# Designing a minibinder for nuclear receptor 2C2-associated protein

The target is nuclear receptor 2C2-associated protein from Fungi incertae sedis.

Target sequence: MTSLLNKDCRIKVSSVLNRETTLYGKQFLTDDNEETCWNSESGTPQFIMVDFGRKVLVETIQLMFQGGFVGKTCQLLAWTDDNEFVEMMRFYPEDINPMQIFAENQRQETSRVKIIFESSTDFFGRITVYKLDILGRDV

Starting binder: DEMIEKMRAAFSLLKKYAGLKHIRVQIQTEYEDLRDYLLENPDVDSKGMIIIELYKYKDFVSEEQFNEVMALVQ

The predicted pose of the binder on its target:
């Protein structure tokens, strides 16, 4: 089980606070720097979408939030050969700063996942993520 | 009103003390969103909400700085 994120992956986020991508953009999800982050706009839902560019089996999702801006109710979706997203799991992060790990044990092959933050511990629905990792196996 | 002015002062001071640019921008956005909400919703417990939102930033300043900020909303 290794990180599925590499330079060939494409990441999309639902929004960036004040559209300041140089300060809060998606690139800060994978730069391994705890002083940089993705910050969403207000409102729910927010999401991160990852296109791996290849077929994979996802085993774990790792997220480091900023406390107070944590996805309270979350959903992991996987893209299928039927051209639709299917739910892989729901998960409920704690409102804390340290890295949190969520294991997924469905054996759905996919090239693309979407992490939906349906609600936030922030009253205005904002999400702050310092680090994302996705671990699993290539197919 | 008086609580809105206290809130403005507290968030301004908190932003001044926060050392990281991304946190200072986040604090400013927090203030603007909360101010707008409270003006539209005069029936809510404004002091309680302000305290909760300020506490989200406690770890980005020193304890003494945070106590100074919280004193402004008493």
């Amino acid at each position: 089980m290794t990180s599925l994120l590499n330079k060939d992956c494409r990441i999309k986020v639902s929004s960036v606070l004040n559209r300041e991508t140089t300060l809060y953009g998606k690139q800060f999800l994978t730069d391994d720097n705890e002083e940089t982050c993705w910050n969403s706009e207000s409102g729910t839902p927010q999401f991160i979408m990852v296109d791996f560019g290849r077929k994979v089996l996802v085993e774990t999702i790792q997220l480091m939030f900023q406390g107070g801006f944590v996805g309270k109710t979350c959903q992991l979706l996987a893209w299928t050969d039927d051209n639709e997203f299917v739910e892989m799991m729901r998960f409920y992060p704690e409102d804390i700063n340290p890295m949190q790990i969520f294991a997924e044990n469905q054996r759905q092959e996919t090239s693309r996942v979407k992490i939906i933050f349906e609600s936030s511990t922030d009253f205005f629905g904002r999400i702050t993520v310092y680090k994302l990792d996705i671990l699993g196996r290539d197919v | 009103d008086e609580m809105i002015e206290k809130m403005r002062a507290a968030f301004s001071l908190l932003k001044k003390y926060a050392g990281l640019k991304h946190i200072r921008v986040q604090i400013q956005t927090e203030y603007e969103d909360l101010r707008d909400y409270l003006l539209e919703n005069p029936d809510v417990d404004s002091k309680g909400m302000i305290i909760i939102e300020l506490y989200k930033y406690k770890d980005f300043v020193s304890e003494e700085q945070f106590n100074e900020v919280m004193a402004l909303v008493q």

Every statement about binding here rests on computed structures and outcomes, not on experiments.

## 1. H22A

What happens when H22, in the binder's second helix, becomes alanine?

The mutation is predicted to diminish binding. Histidine rests against target Y24, E35 and C37 and hydrogen-bonds to Y130. Alanine keeps only the Y24 contacts, including a backbone hydrogen bond, and binder Q26 loses its bond to target Q66. These losses together probably explain the decline. The starting binder remains the working design.

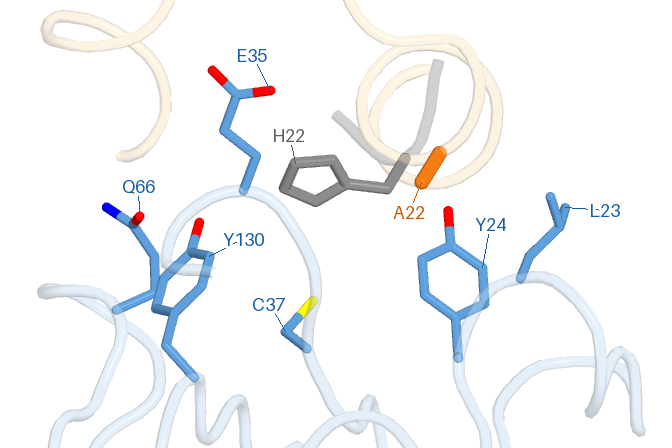
H22A near target Y24, E35, C37 and Y130, with the old side chain gray, the new one orange and target residues blue. Dashes in these pictures mark polar contacts in a single prediction; the text follows the consensus of the predictions, so the two can differ.

## 2. Q26N

How does shortening Q26 to asparagine, on the same helix, affect binding?

It is expected to hurt, so glutamine stays. Glutamine hydrogen-bonds to target Q66 and T128 and lies against F69. Asparagine bonds to N39 instead, and binder H22 loses its backbone bond to target Y24. The shorter side chain apparently cannot reach the original partners.

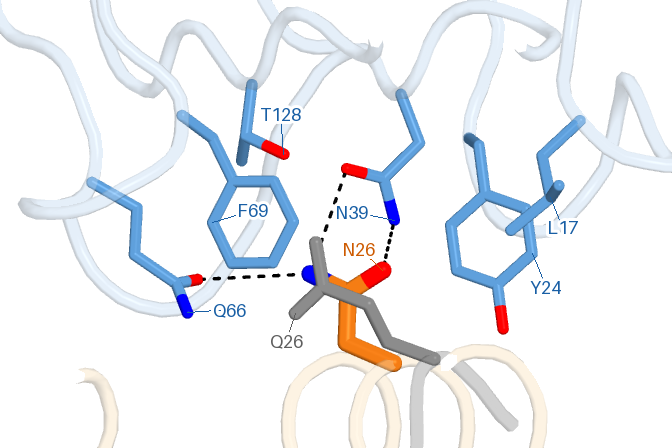
Q26N with target N39, Q66, F69 and T128.

## 3. V25I

What does isoleucine do in place of V25 in helix 2?

It is predicted to diminish binding sharply and is dropped. Valine sits against target Y24, whereas the variant cannot be placed reliably on the target. The spot may be too tight for another carbon, though no dependable structure confirms this.

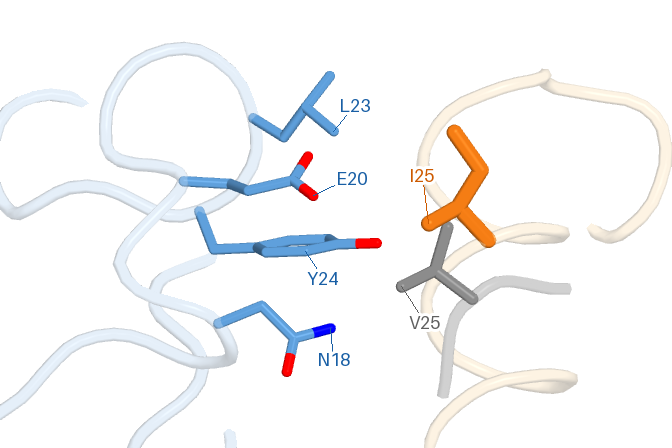
V25I beside target L23 and Y24.

## 4. H22W, I23N, V25N and K56T

How do three mutations in helix 2 fare alongside K56T in helix 3?

The set is expected to hurt badly, and none is kept. In the working design, H22 and V25 meet target Y24, I23 grazes Q66 and Y130, and K56 forms a salt bridge with D122. The variant has no trustworthy binding arrangement, and no single mutation can be blamed.

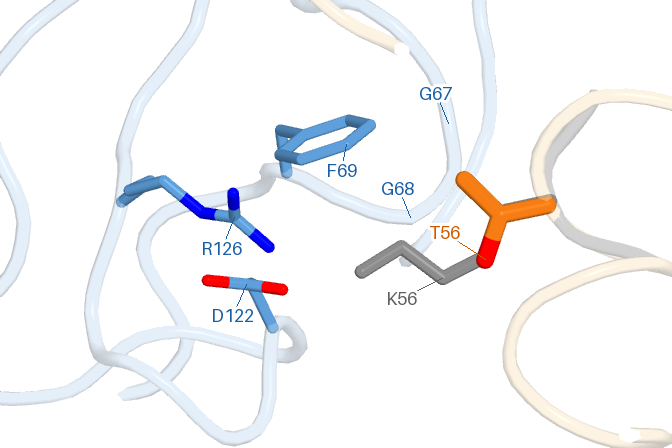
K56T, with the variant laid onto the earlier design's pose, near target G68, F69, D122 and R126.

## 5. E53K

What follows from reversing the charge of E53 in helix 3?

Binding is predicted to diminish greatly, so glutamate stays. E53 lies near the target's similarly negative D122, which makes lysine look attractive, yet the modelled complex becomes uncertain. The contacts do not explain this, although repulsion from nearby target R126 is one possibility.

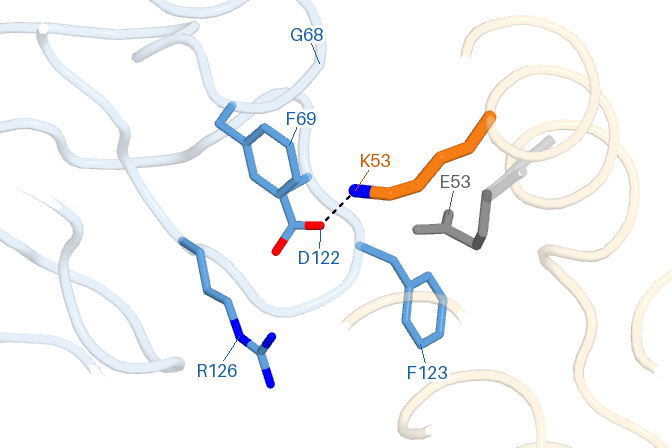
E53K near target D122 and R126.

## 6. D59R

What is the effect of arginine in place of D59, also in helix 3?

This mutation is predicted to boost binding and joins the working design. Aspartate only brushes target N97, while arginine lies against it and forms a hydrogen bond. Its longer reach seems to outweigh a lost contact between binder H22 and target C37.

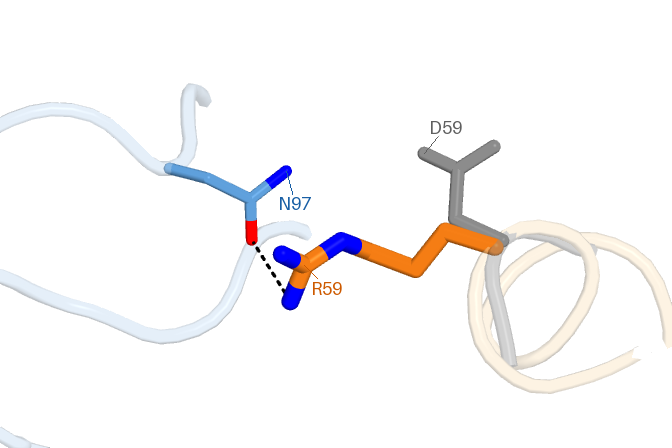
D59R beside target N97.

## 7. E30M, D33E, L34I and K56L

How does the binder respond to these mutations across helices 2 and 3?

Together they are expected to hurt severely and are discarded. M30 trades a salt bridge with target R126 for contact with F69 and F124. L56 still touches F69 but gives up G68 and the D122 salt bridge. E33 keeps its R126 bridge and adds a bond to S42, while I34 stays against F124. Lost charge pairing may contribute, but the effects cannot be separated.

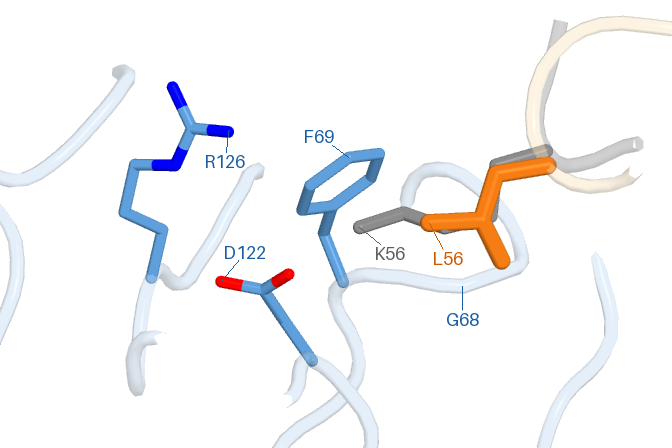
K56L with target G68, F69, D122 and R126.

## 8. D33L

What if D33 in helix 2 becomes leucine?

Leucine alone is predicted to diminish binding and is not adopted. It touches target S42, F124 and R126 but cannot form aspartate's salt bridge with R126. The binder shifts, gaining contacts with target F123 and G67 while losing backbone bonds to Y24. That displacement may account for the cost.

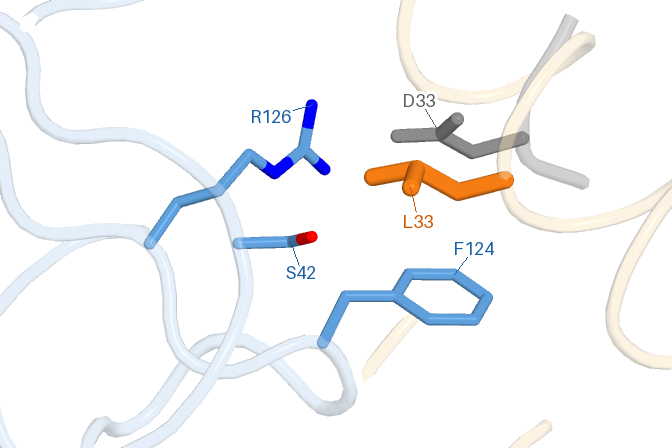
D33L with target S42, F124 and R126.

## 9. H22T, Q26K, D33L and I50V

What results from combining three mutations in helix 2 with I50V in helix 3?

The combination is expected to help, and all four enter the working design. T22 keeps the backbone bond to target Y24 but loses the bond to Y130. K26 retains glutamine's partners and also hydrogen-bonds to N39, as suits a long, flexible donor. L33 lies against F124 and R126, and position 50 has no lasting target contact before or after.

Elsewhere, binder E53 gains a salt bridge with target R126, K56 gains backbone-mediated bonds with Q66 and G68, and E30 no longer sits close to D122. No mutation earns individual credit, but the effect of D33L evidently depends on its company.

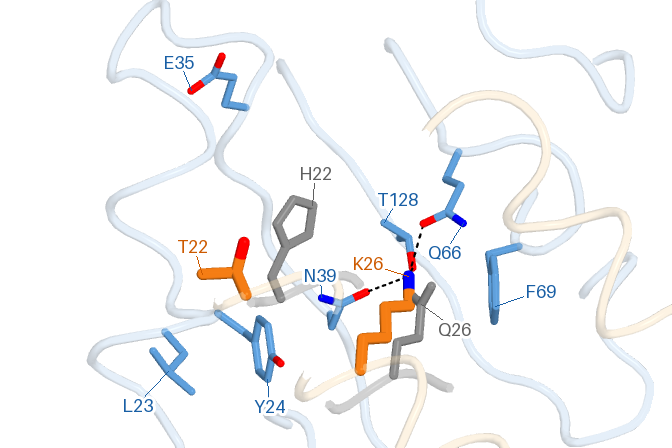
Q26K and H22T with target Y24, N39, Q66, F69 and T128.

## 10. E63D

Does shortening E63 in helix 4 matter?

Predicted binding is essentially unchanged, and glutamate is retained. Neither acid makes a persistent contact with the target, which probably explains the indifference.

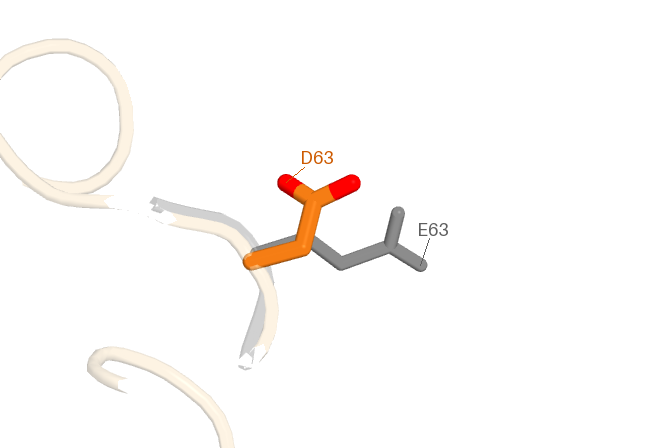
E63D, with no target residue close enough to draw.

## 11. M70I

What about exchanging M70 for isoleucine in helix 4?

This is expected to make little difference, so methionine stays. Neither hydrophobic side chain engages the target consistently.

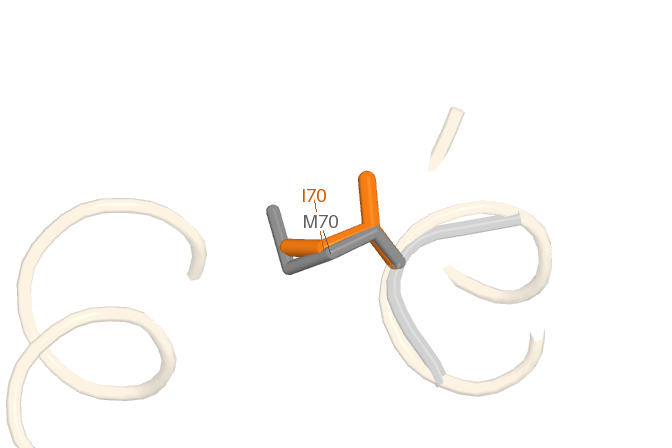
M70I, with no target residue near enough to show.

## 12. Y37V

How does valine compare with Y37 in helix 2?

Valine is predicted to diminish binding substantially and is rejected. Tyrosine lies against target F123 and F124, whereas valine only skims F124. Binder R59 also loses contact with target N97, and E30 comes close to the like-charged D122 again. The exposed phenylalanines appear to need a broad partner.

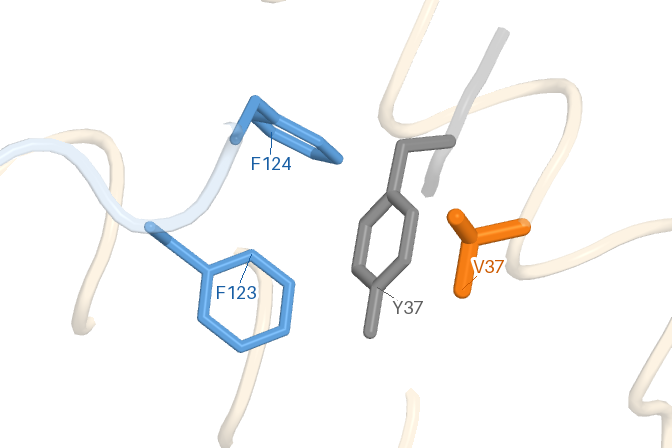
Y37V beside target F123 and F124.

## 13. L20A

What comes of trimming the binder's loop residue L20 to alanine?

Binding is predicted to stay about level, and the working design keeps leucine. Contact with target E35 disappears, as does the backbone bond between binder K26 and target Y24. Neither seems important here.

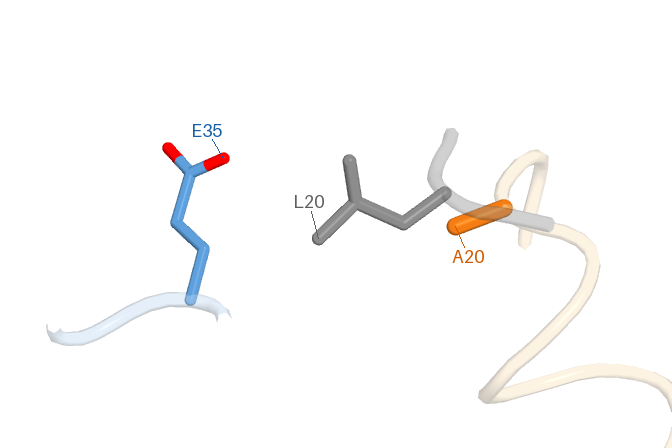
L20A near target E35.

## 14. L20H, L34G, E53D and R59A

What happens when the loop and helices 2 and 3 change together?

These mutations are expected to hurt considerably and are set aside. The original residues meet target E35, F124, R126 and N97, respectively, but the variant's placement is unreliable. Glycine may destabilize helix 2 and aspartate may fall short of R126, though neither idea is tested alone.

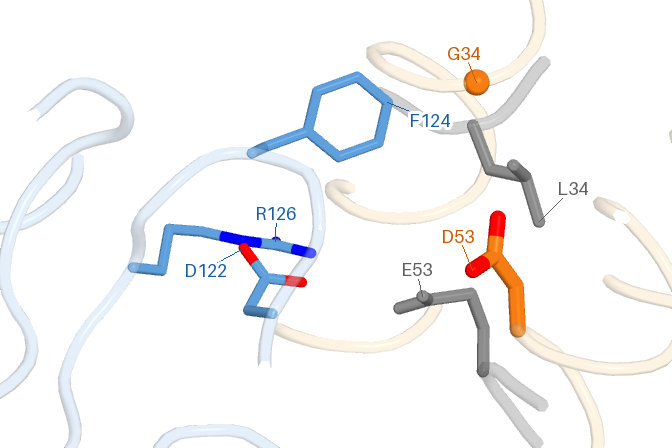
E53D and L34G with target D122, F124 and R126.

## 15. L20G, T29E, L34G and R59Y

How does this group, spanning the same three segments, fare?

A steep fall in binding is predicted, and the working design stands. T29 had touched target L17 and hydrogen-bonded to N18, while the other positions met E35, F124 and N97. No credible bound arrangement emerges. L34G is shared with the previous round, making it a suspect without establishing it as the cause.

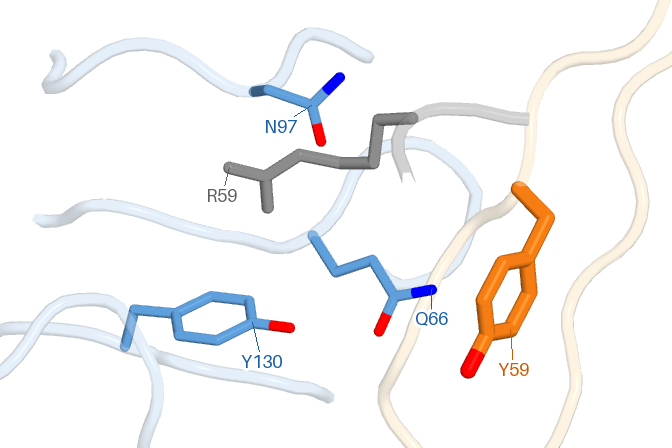
R59Y, with the variant overlaid on the earlier design's pose, near target Q66, N97 and Y130.

## 16. E30T

What does threonine do in place of E30 in helix 2?

It is predicted to boost binding and is kept. A hydrogen bond to target R126 replaces the salt bridge, while binder K26 loses its backbone bond to target Y24. With binder E53 already pairing with R126, a small neutral partner may suffice and leave less negative charge around target D122.

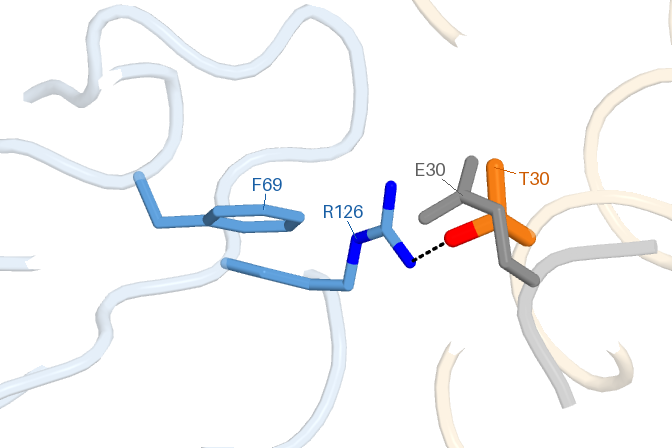
E30T with target F69 and R126.

## What this target wants from a binder

The best design carries H22T, Q26K, E30T, D33L, I50V and D59R, and is predicted to bind far better than the starting binder, with a confidently modelled interface.

Final binder: DEMIEKMRAAFSLLKKYAGLKTIRVKIQTTYELLRDYLLENPDVDSKGMVIIELYKYKRFVSEEQFNEVMALVQ

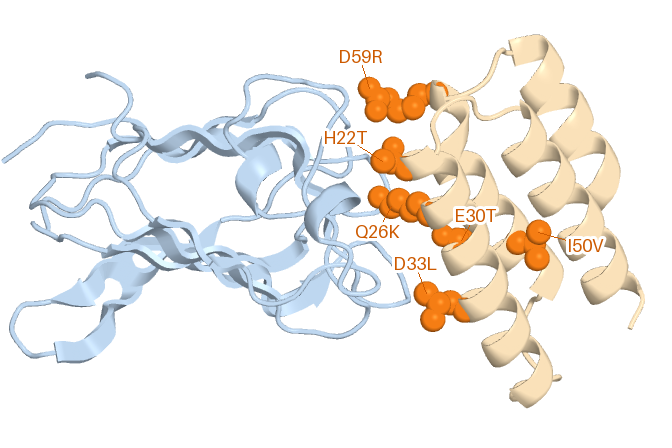
The final complex, with the target pale blue, the binder pale orange and side chains that differ from the start as orange spheres.

The predictions favor an interface carried by helices 2 and 3. Binder T22 and a compact V25 sit against target Y24, while a long hydrogen-bond donor at 26 reaches N39, Q66 and T128. A large aromatic at 37, accompanied by L33, L34 and M49, covers target F123 and F124. Binder Y57 and F60 rest against target F69 and Q66.

Among the polar contacts, the predictions favor a small hydroxyl side chain at 30 and glutamate at 53 facing target R126, lysine at 56 pairing with D122, and arginine at 59 reaching N97. Positions 20, 63 and 70 tolerate the single mutations tried.

They argue against enlarging V25, shortening residue 26, shrinking Y37, reversing the charge of E53, or introducing H22A or D33L alone. Replacing K56 or putting glycine at 34 also looks risky, although that evidence comes only from combined mutations.